# Designing a minibinder for an MmcQ-like protein

Target, an MmcQ-like protein: MNLETYYEYCLSKKGASEHFPFDEDTLVFKVGGKMFALSSLLQWEKNEPSVNLKCDPERAQELRAEYDDIKPGFHMSKVHWNTIALNGSLSNTLIKELIDHSYELVFKSLTKKIQNEIIELEN

Starting binder: QEPLSAKELFILILDFLEDNDASEKLVEELFELYNEVKDKSPEEVKRRASIFMRKVIEILKARQ

The predicted pose of the binder on its target:
């Protein structure tokens, strides 16, 4: 998956926005003020692109067991982050499904008020 | 086995703040601290982050 496809897909998620919270390298996508995807633009430039996505802990273990391109990420909460290599054997379809999963986990963690505000946004 | 970079450590702290609905003020303080320490030794980064995390934990406990 190339940077343009990744960028456009993350922004296509309803209520998604792009951020650079630490520096010009760290591209972060948020919904409802919470991170659901992050990557390094320098790693894209090096042709070693990867993305960090939230994943259900049980599914994360299954994915890491099945795919060499999916590695453990951050472990700060009940929800685990995976690091997913985008220059390997993973299909664009699977990568989009993992982005969707991360988005849904974060969306479900939002208050009902914020969820409803996002649902009511124009496409 | 490489140690966490300053940025990686601060991403973890930011995720913790978001999961606990921390105030915008605390998030701003995190980024200010990051900019102060991002080029320091790993030991200094860890020390400063630990002090910040103790403050965060006290603030979150006071909300109960």
């Amino acid at each position: 998956m190339n940077l343009e496809t990744y960028y456009e897909y993350c922004l296509s998620k309803k209520g998604a926005s792009e951020h650079f919270p630490f520096d010009e390298d760290t591209l972060v996508f948020k919904v409802g003020g919470k991170m659901f995807a992050l990557s390094s633009l320098l790693q894209w430039e090096k042709n070693e692109p990867s993305v960090n996505l939230k994943c259900d802990p049980e599914r994360a273990q299954e994915l890491r067991a099945e795919y060499d391109d999916i590695k453990p990420g951050f472990h700060m909460s009940k929800v685990h982050w995976n690091t997913i290599a985008l220059n390997g054997s993973l299909s664009n379809t699977l990568i989009k499904e993992l982005i969707d999963h991360s988005y849904e986990l974060v969306f479900k963690s939002l208050t009902k008020k914020i969820q409803n505000e996002i649902i009511e946004l124009e496409n | 086995q490489e140690p966490l970079s300053a940025k990686e450590l601060f991403i973890l702290i930011l995720d913790f703040l978001e999961d606990n609905d921390a105030s915008e003020k605390l998030v701003e303080e995190l980024f200010e601290l990051y900019n102060e320490v991002k080029d320091k030794s790993p030991e200094e980064v860890k020390r400063r982050a630990s002090i910040f995390m103790r403050k965060v934990i006290e603030i979150l406990k006071a909300r109960q």

All structures and outcomes here are computed predictions about the interface, not measurements.

## The face of the binder's helices

Binder L14, in helix 1, rests against target F22 and M35, while binder F31, in helix 2, covers target P21 and F22. What does L14->Y/F31->D do?

Prediction: Affinity is about unchanged, so the starting design remains the template, the best design so far on which each candidate is built. Y14 touches only target F22, D31 has no steady partner, and the binder shifts. New contacts with target D23, H75 and M76 may offset the lost packing.

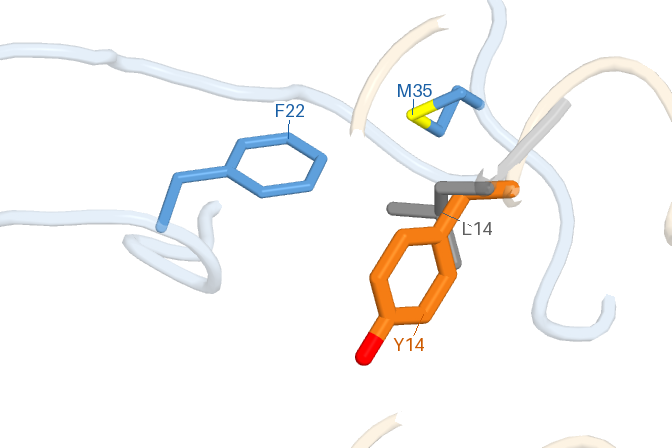
L14->Y beside target F22 and M35, with the old side chain gray, the new one orange and target residues blue. Each close-up shows one of several predicted models, with close polar atoms joined by dashes; the text goes by what most predictions agree on, which may be fewer bonds.

In helix 1, binder E8 grazes target F74, and binder D19 forms a salt bridge with target K54. How does E8->H/D19->A fare?

Prediction: Modelled affinity rises, and this candidate becomes the template. H8 lies against target H75 and hydrogen-bonds to it, while binder positions 15 and 19 both lose their salt bridges to target K54. The histidine pairing plausibly helps, though neither swap is tested alone.

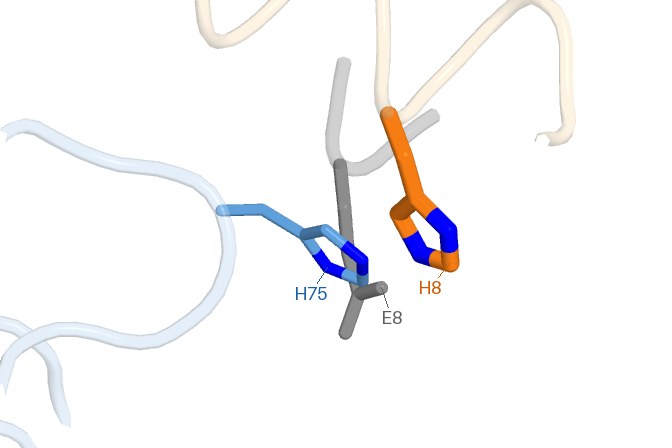
E8->H beside target H75.

Binder E18, in helix 1, lies along target K34 and M35, hydrogen-bonding with both, and binder F31 still covers target P21 and F22. What follows from E18->K/F31->W?

Prediction: The candidate is far less likely to bind, by the model, which cannot place it with confidence. Lysine cannot accept a backbone hydrogen bond as glutamate does, which may matter, but so might tryptophan's bulk.

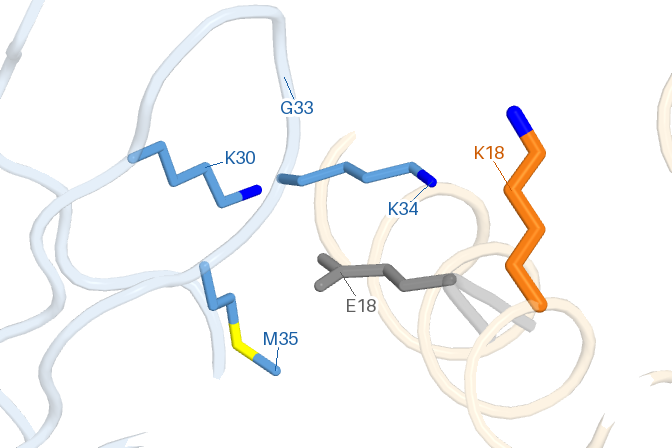
E18->K near target K30, G33, K34 and M35.

## The patch around target F22

Along helix 1, binder F10 brushes target F22, and binder L14 meets target F22 and M35. What about F10->V/L14->W?

Prediction: Computed affinity holds level, and the template stays. V10 contacts target F22, and W14 spreads over target P21, F22, V28 and M35. There seems to be room for a large ring, without any net gain in this pairing.

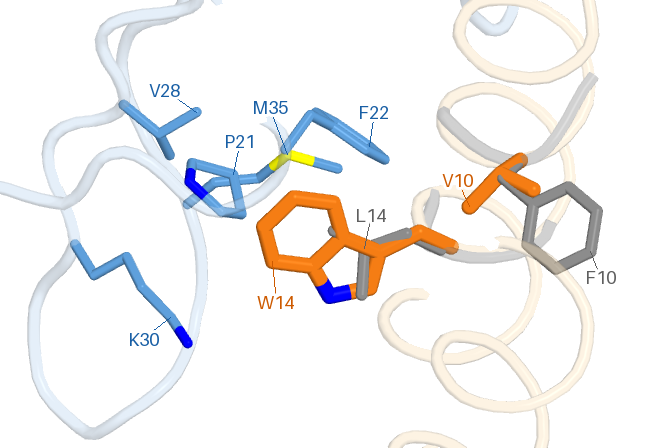
F10->V/L14->W with target P21, F22, V28, K30 and M35.

What happens when F31->I alone replaces the binder's ring over target P21 and F22?

Prediction: Binding is about as likely as before, and the swap is not kept. I31 touches the same target residues, suggesting that a branched aliphatic side chain serves as well as an aromatic one.

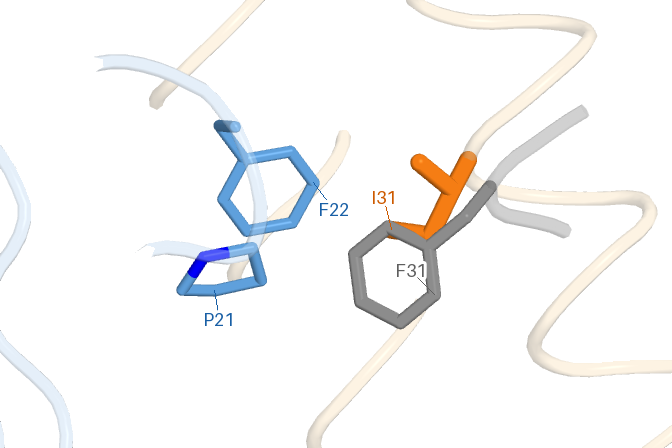
F31->I beside target P21 and F22.

## The loop around target H75

Binder L12, in helix 1, leans on target H75 and M76. Binder V37 in helix 2 and I59 in helix 3 have no lasting target contact. How does L12->S/V37->I/I59->V compare?

Prediction: By the model it is more likely to bind, and all three swaps enter the template. The backbone of S12 hydrogen-bonds to the backbone of target H75, while binder I37 and V59 stay out of the interface. A smaller side chain may let the backbones meet, although the other swaps could contribute.

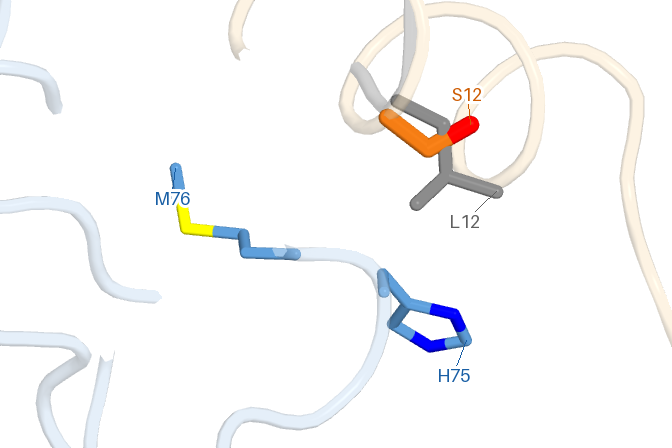
L12->S beside target H75 and M76.

Binder S12 now holds that backbone bond. A turn along the helix, binder D15 nestles against target M76 and W81, hydrogen-bonding to W81 and the target's S77 backbone. What does S12->E/D15->V bring?

Prediction: Expected affinity falls steeply. E12 lies against target F74, H75 and M76 and bonds to the loop's backbone, but V15 touches only target F74, and binder H8, L14 and E18 lose contacts. Valine's inability to replace aspartate's hydrogen bonds is a likely factor.

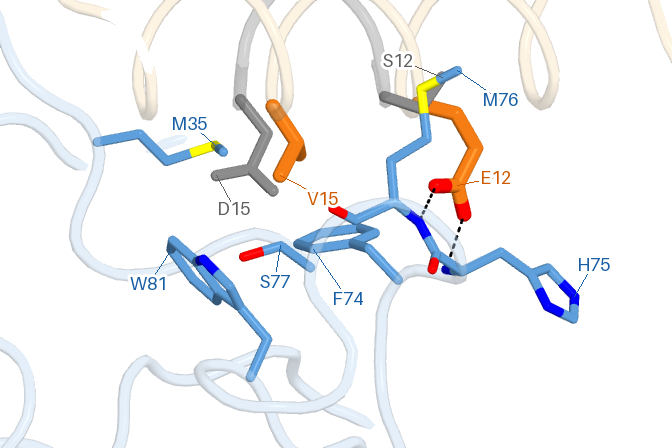
S12->E/D15->V with target M35, F74, H75, M76, S77 and W81.

## The charged residues of helix 1 and their neighbours

Binder K7 forms salt bridges with target D23 and D25 and a hydrogen bond with target T26. Like binder F10, it also touches target F22. Where does K7->E/F10->W lead?

Prediction: Binding becomes much less likely in the model. W10 still meets target F22, but E7 puts a negative charge beside the target's two aspartates. Repulsion in place of attraction is the simplest reading.

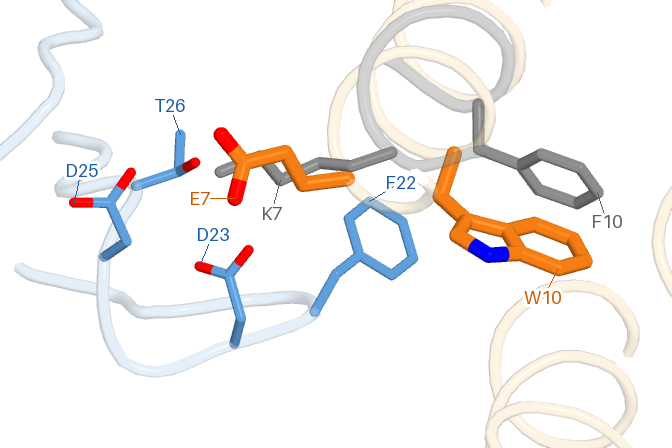
K7->E/F10->W with target F22, D23, D25 and T26.

Binder D15 bonds to target S77 and W81, and binder E18 to target K34 and M35. What is the effect of D15->N/E18->F?

Prediction: There is a large fall in computed affinity, and no reliable arrangement emerges. Both carboxylates are gone, so weakened hydrogen bonding is a reasonable guess, with each swap's share unknown.

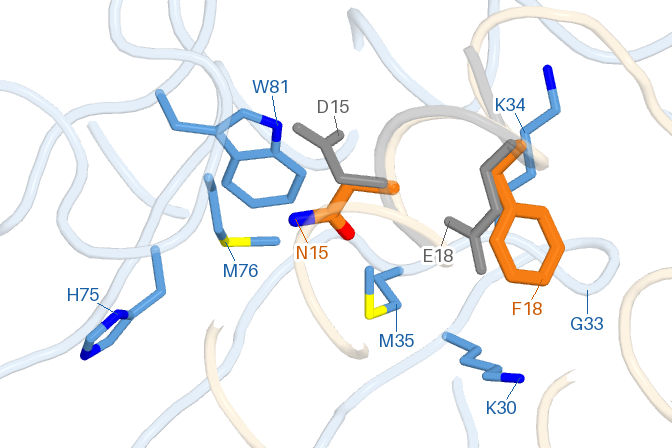
D15->N/E18->F laid onto the template's pose, near target K34, M35, M76 and W81.

Binder Q1, at the chain's tip, skims target F74, and binder F10 rests on target F22. How does Q1->S/F10->L do?

Prediction: Modelled affinity falls. S1 has no steady target contact, and L10 only just reaches target F22. Looser packing may contribute, but valine made this contact in an earlier candidate, so size alone does not explain it.

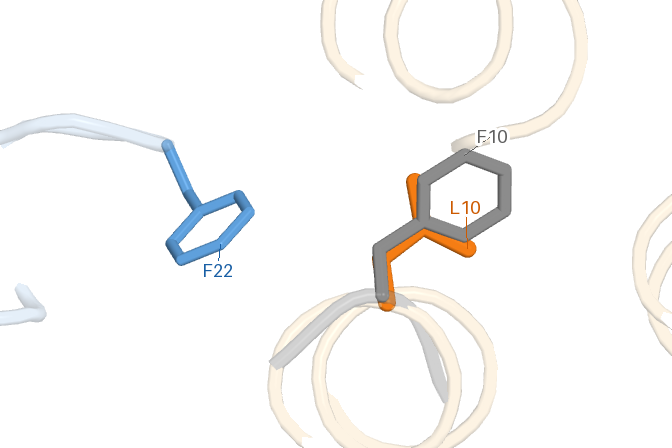
F10->L beside target F22.

With binder K7 paired to target D23 and D25, and binder E18 against target K34 and M35, what comes of K7->H/E18->Y?

Prediction: The model finds binding far less likely and gives no dependable placement. Histidine is shorter than lysine and mostly neutral, and tyrosine lacks a carboxylate, so the helix may lose polar anchors near both ends.

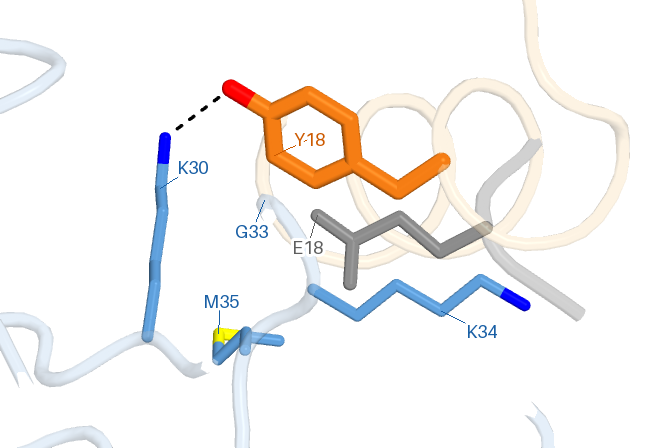
E18->Y near target K30, G33, K34 and M35.

Binder I11 sits among target F22, L38 and M76. The binder's D15 bonds to target S77 and W81, and its F31 covers target P21 and F22. What of I11->M/D15->K/F31->S?

Prediction: Expected affinity falls sharply, leaving the binder's position uncertain. Position 31 has already taken a polar residue in a candidate that held level, so suspicion leans toward the charge reversal at 15 or the altered shape at 11.

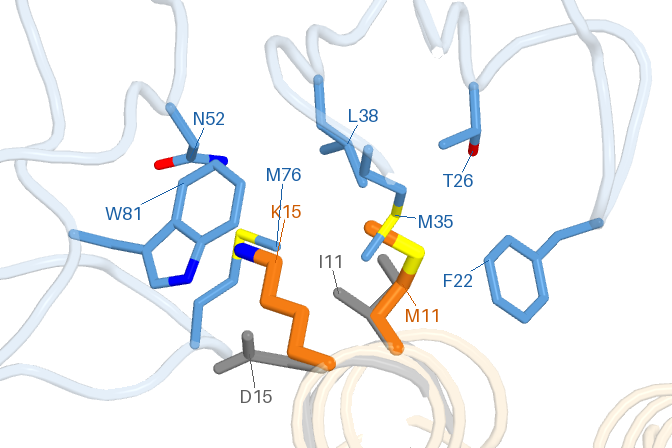
I11->M/D15->K laid onto the template's pose, near target F22, L38, M76 and W81.

## The periphery

Binder K40 lies in a loop and has no regular contact with the target. What does K40->S do?

Prediction: Computed affinity rises, and the swap joins the template. S40 also stays clear of the target, but binder K7 gains packing against target D23, and binder Y34 hydrogen-bonds to the backbone of target F22. Any effect seems indirect, and the contacts do not show how it arises.

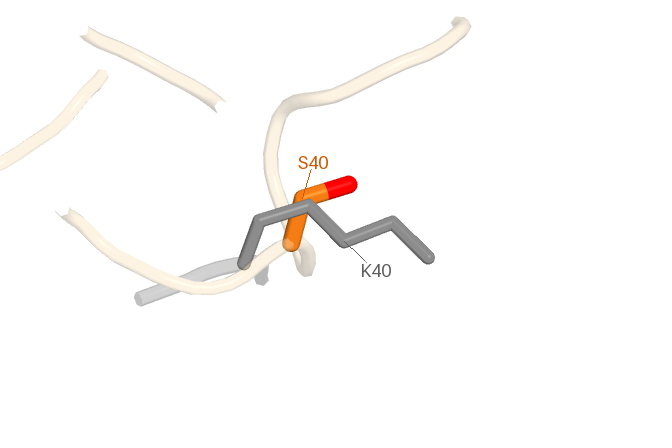
K40->S, with no target residue near enough to draw.

Neither binder S5, just before helix 1, nor binder L30, in helix 2, steadily touches the target. How does S5->T/L30->M turn out?

Prediction: This candidate is more likely to bind, by the model, and becomes the template. T5 remains outside the interface, and M30 merely grazes target F22, which hardly explains the gain.

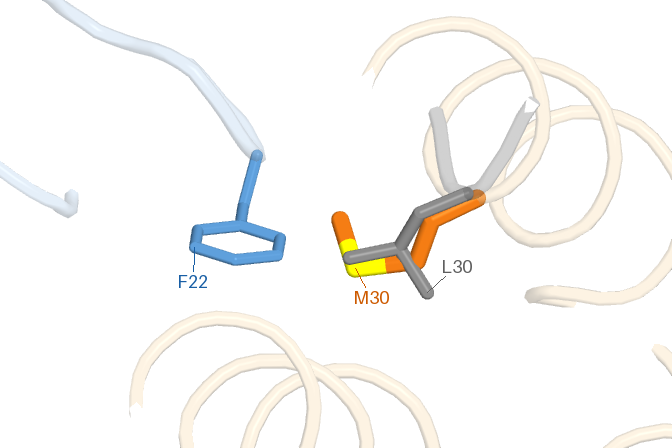
L30->M near target F22.

## From target F22 to K34 and M35

Binder I11 contacts target F22, L38, H75 and M76. The binder's E18 lies along target K34 and M35, and its loop residue D21 forms a salt bridge with that lysine. What results from I11->V/E18->I/D21->K?

Prediction: Modelled affinity falls a long way, with no trustworthy complex to inspect. Reduced packing, lost hydrogen bonding and repulsion from target K34 could each contribute.

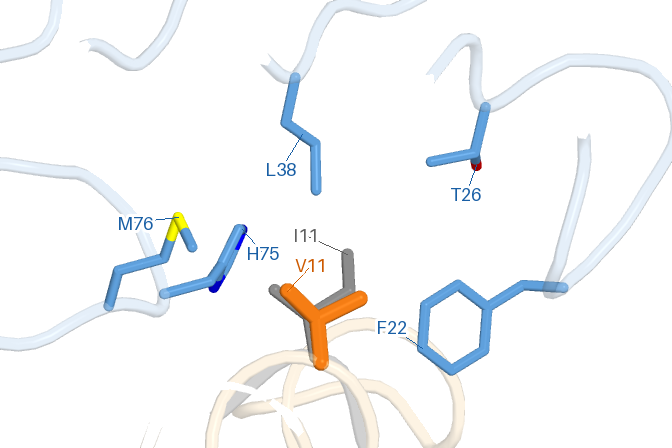
I11->V laid onto the template's pose, with target F22, T26, L38, H75 and M76.

Binder F10 touches target F22, and binder E18 bonds to target K34 and M35. What happens with F10->L/E18->A?

Prediction: Binding is much less likely, and the model cannot settle where the binder sits. The earlier candidate carrying F10->L suffered less, which points to the missing glutamate, though the backgrounds differ.

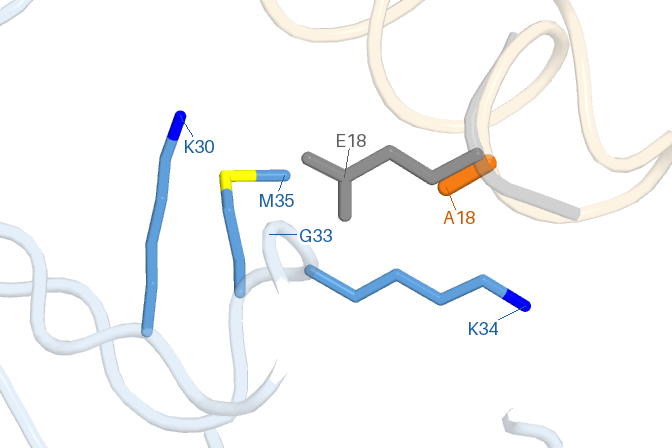
E18->A laid onto the template's pose, near target K30, G33, K34 and M35.

## The whole interface

The best design carries S5->T/E8->H/L12->S/D19->A/L30->M/V37->I/K40->S/I59->V. Its predicted affinity is far above that of the starting binder, and its interface is modelled with confidence.

Its sequence: QEPLTAKHLFISILDFLEANDASEKLVEEMFELYNEIKDSSPEEVKRRASIFMRKVIEVLKARQ

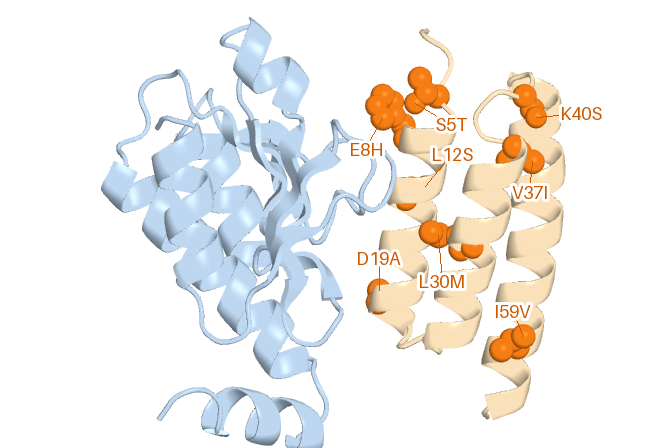
The final complex, with the target pale blue, the binder pale orange and side chains that differ from the start as orange spheres.

The predictions favor a first helix that combines hydrophobic packing with polar anchors. Binder F10, I11 and L14 gather around target F22 and extend to target M35, L38 and M76. Around them, the model prefers a positive side chain at binder position 7 for target D23 and D25, aspartate at 15 for target W81 and the S77 backbone, and glutamate at 18 for target K34 and M35. Binder D21 adds a salt bridge to target K34, and binder H8 and the small S12, each acquired alongside other swaps, engage target H75.

From helix 2, binder F31 and Y34 complete the cover of target F22. Binder positions 14 and 31 appear tolerant, and serine is favored over lysine at 40, outside the interface.

The predictions argue against placing a negative charge beside target D23 and D25, and against replacing binder K7, D15 or E18. Every candidate that alters one of these three is far less likely to bind, by the model, although none alters one in isolation.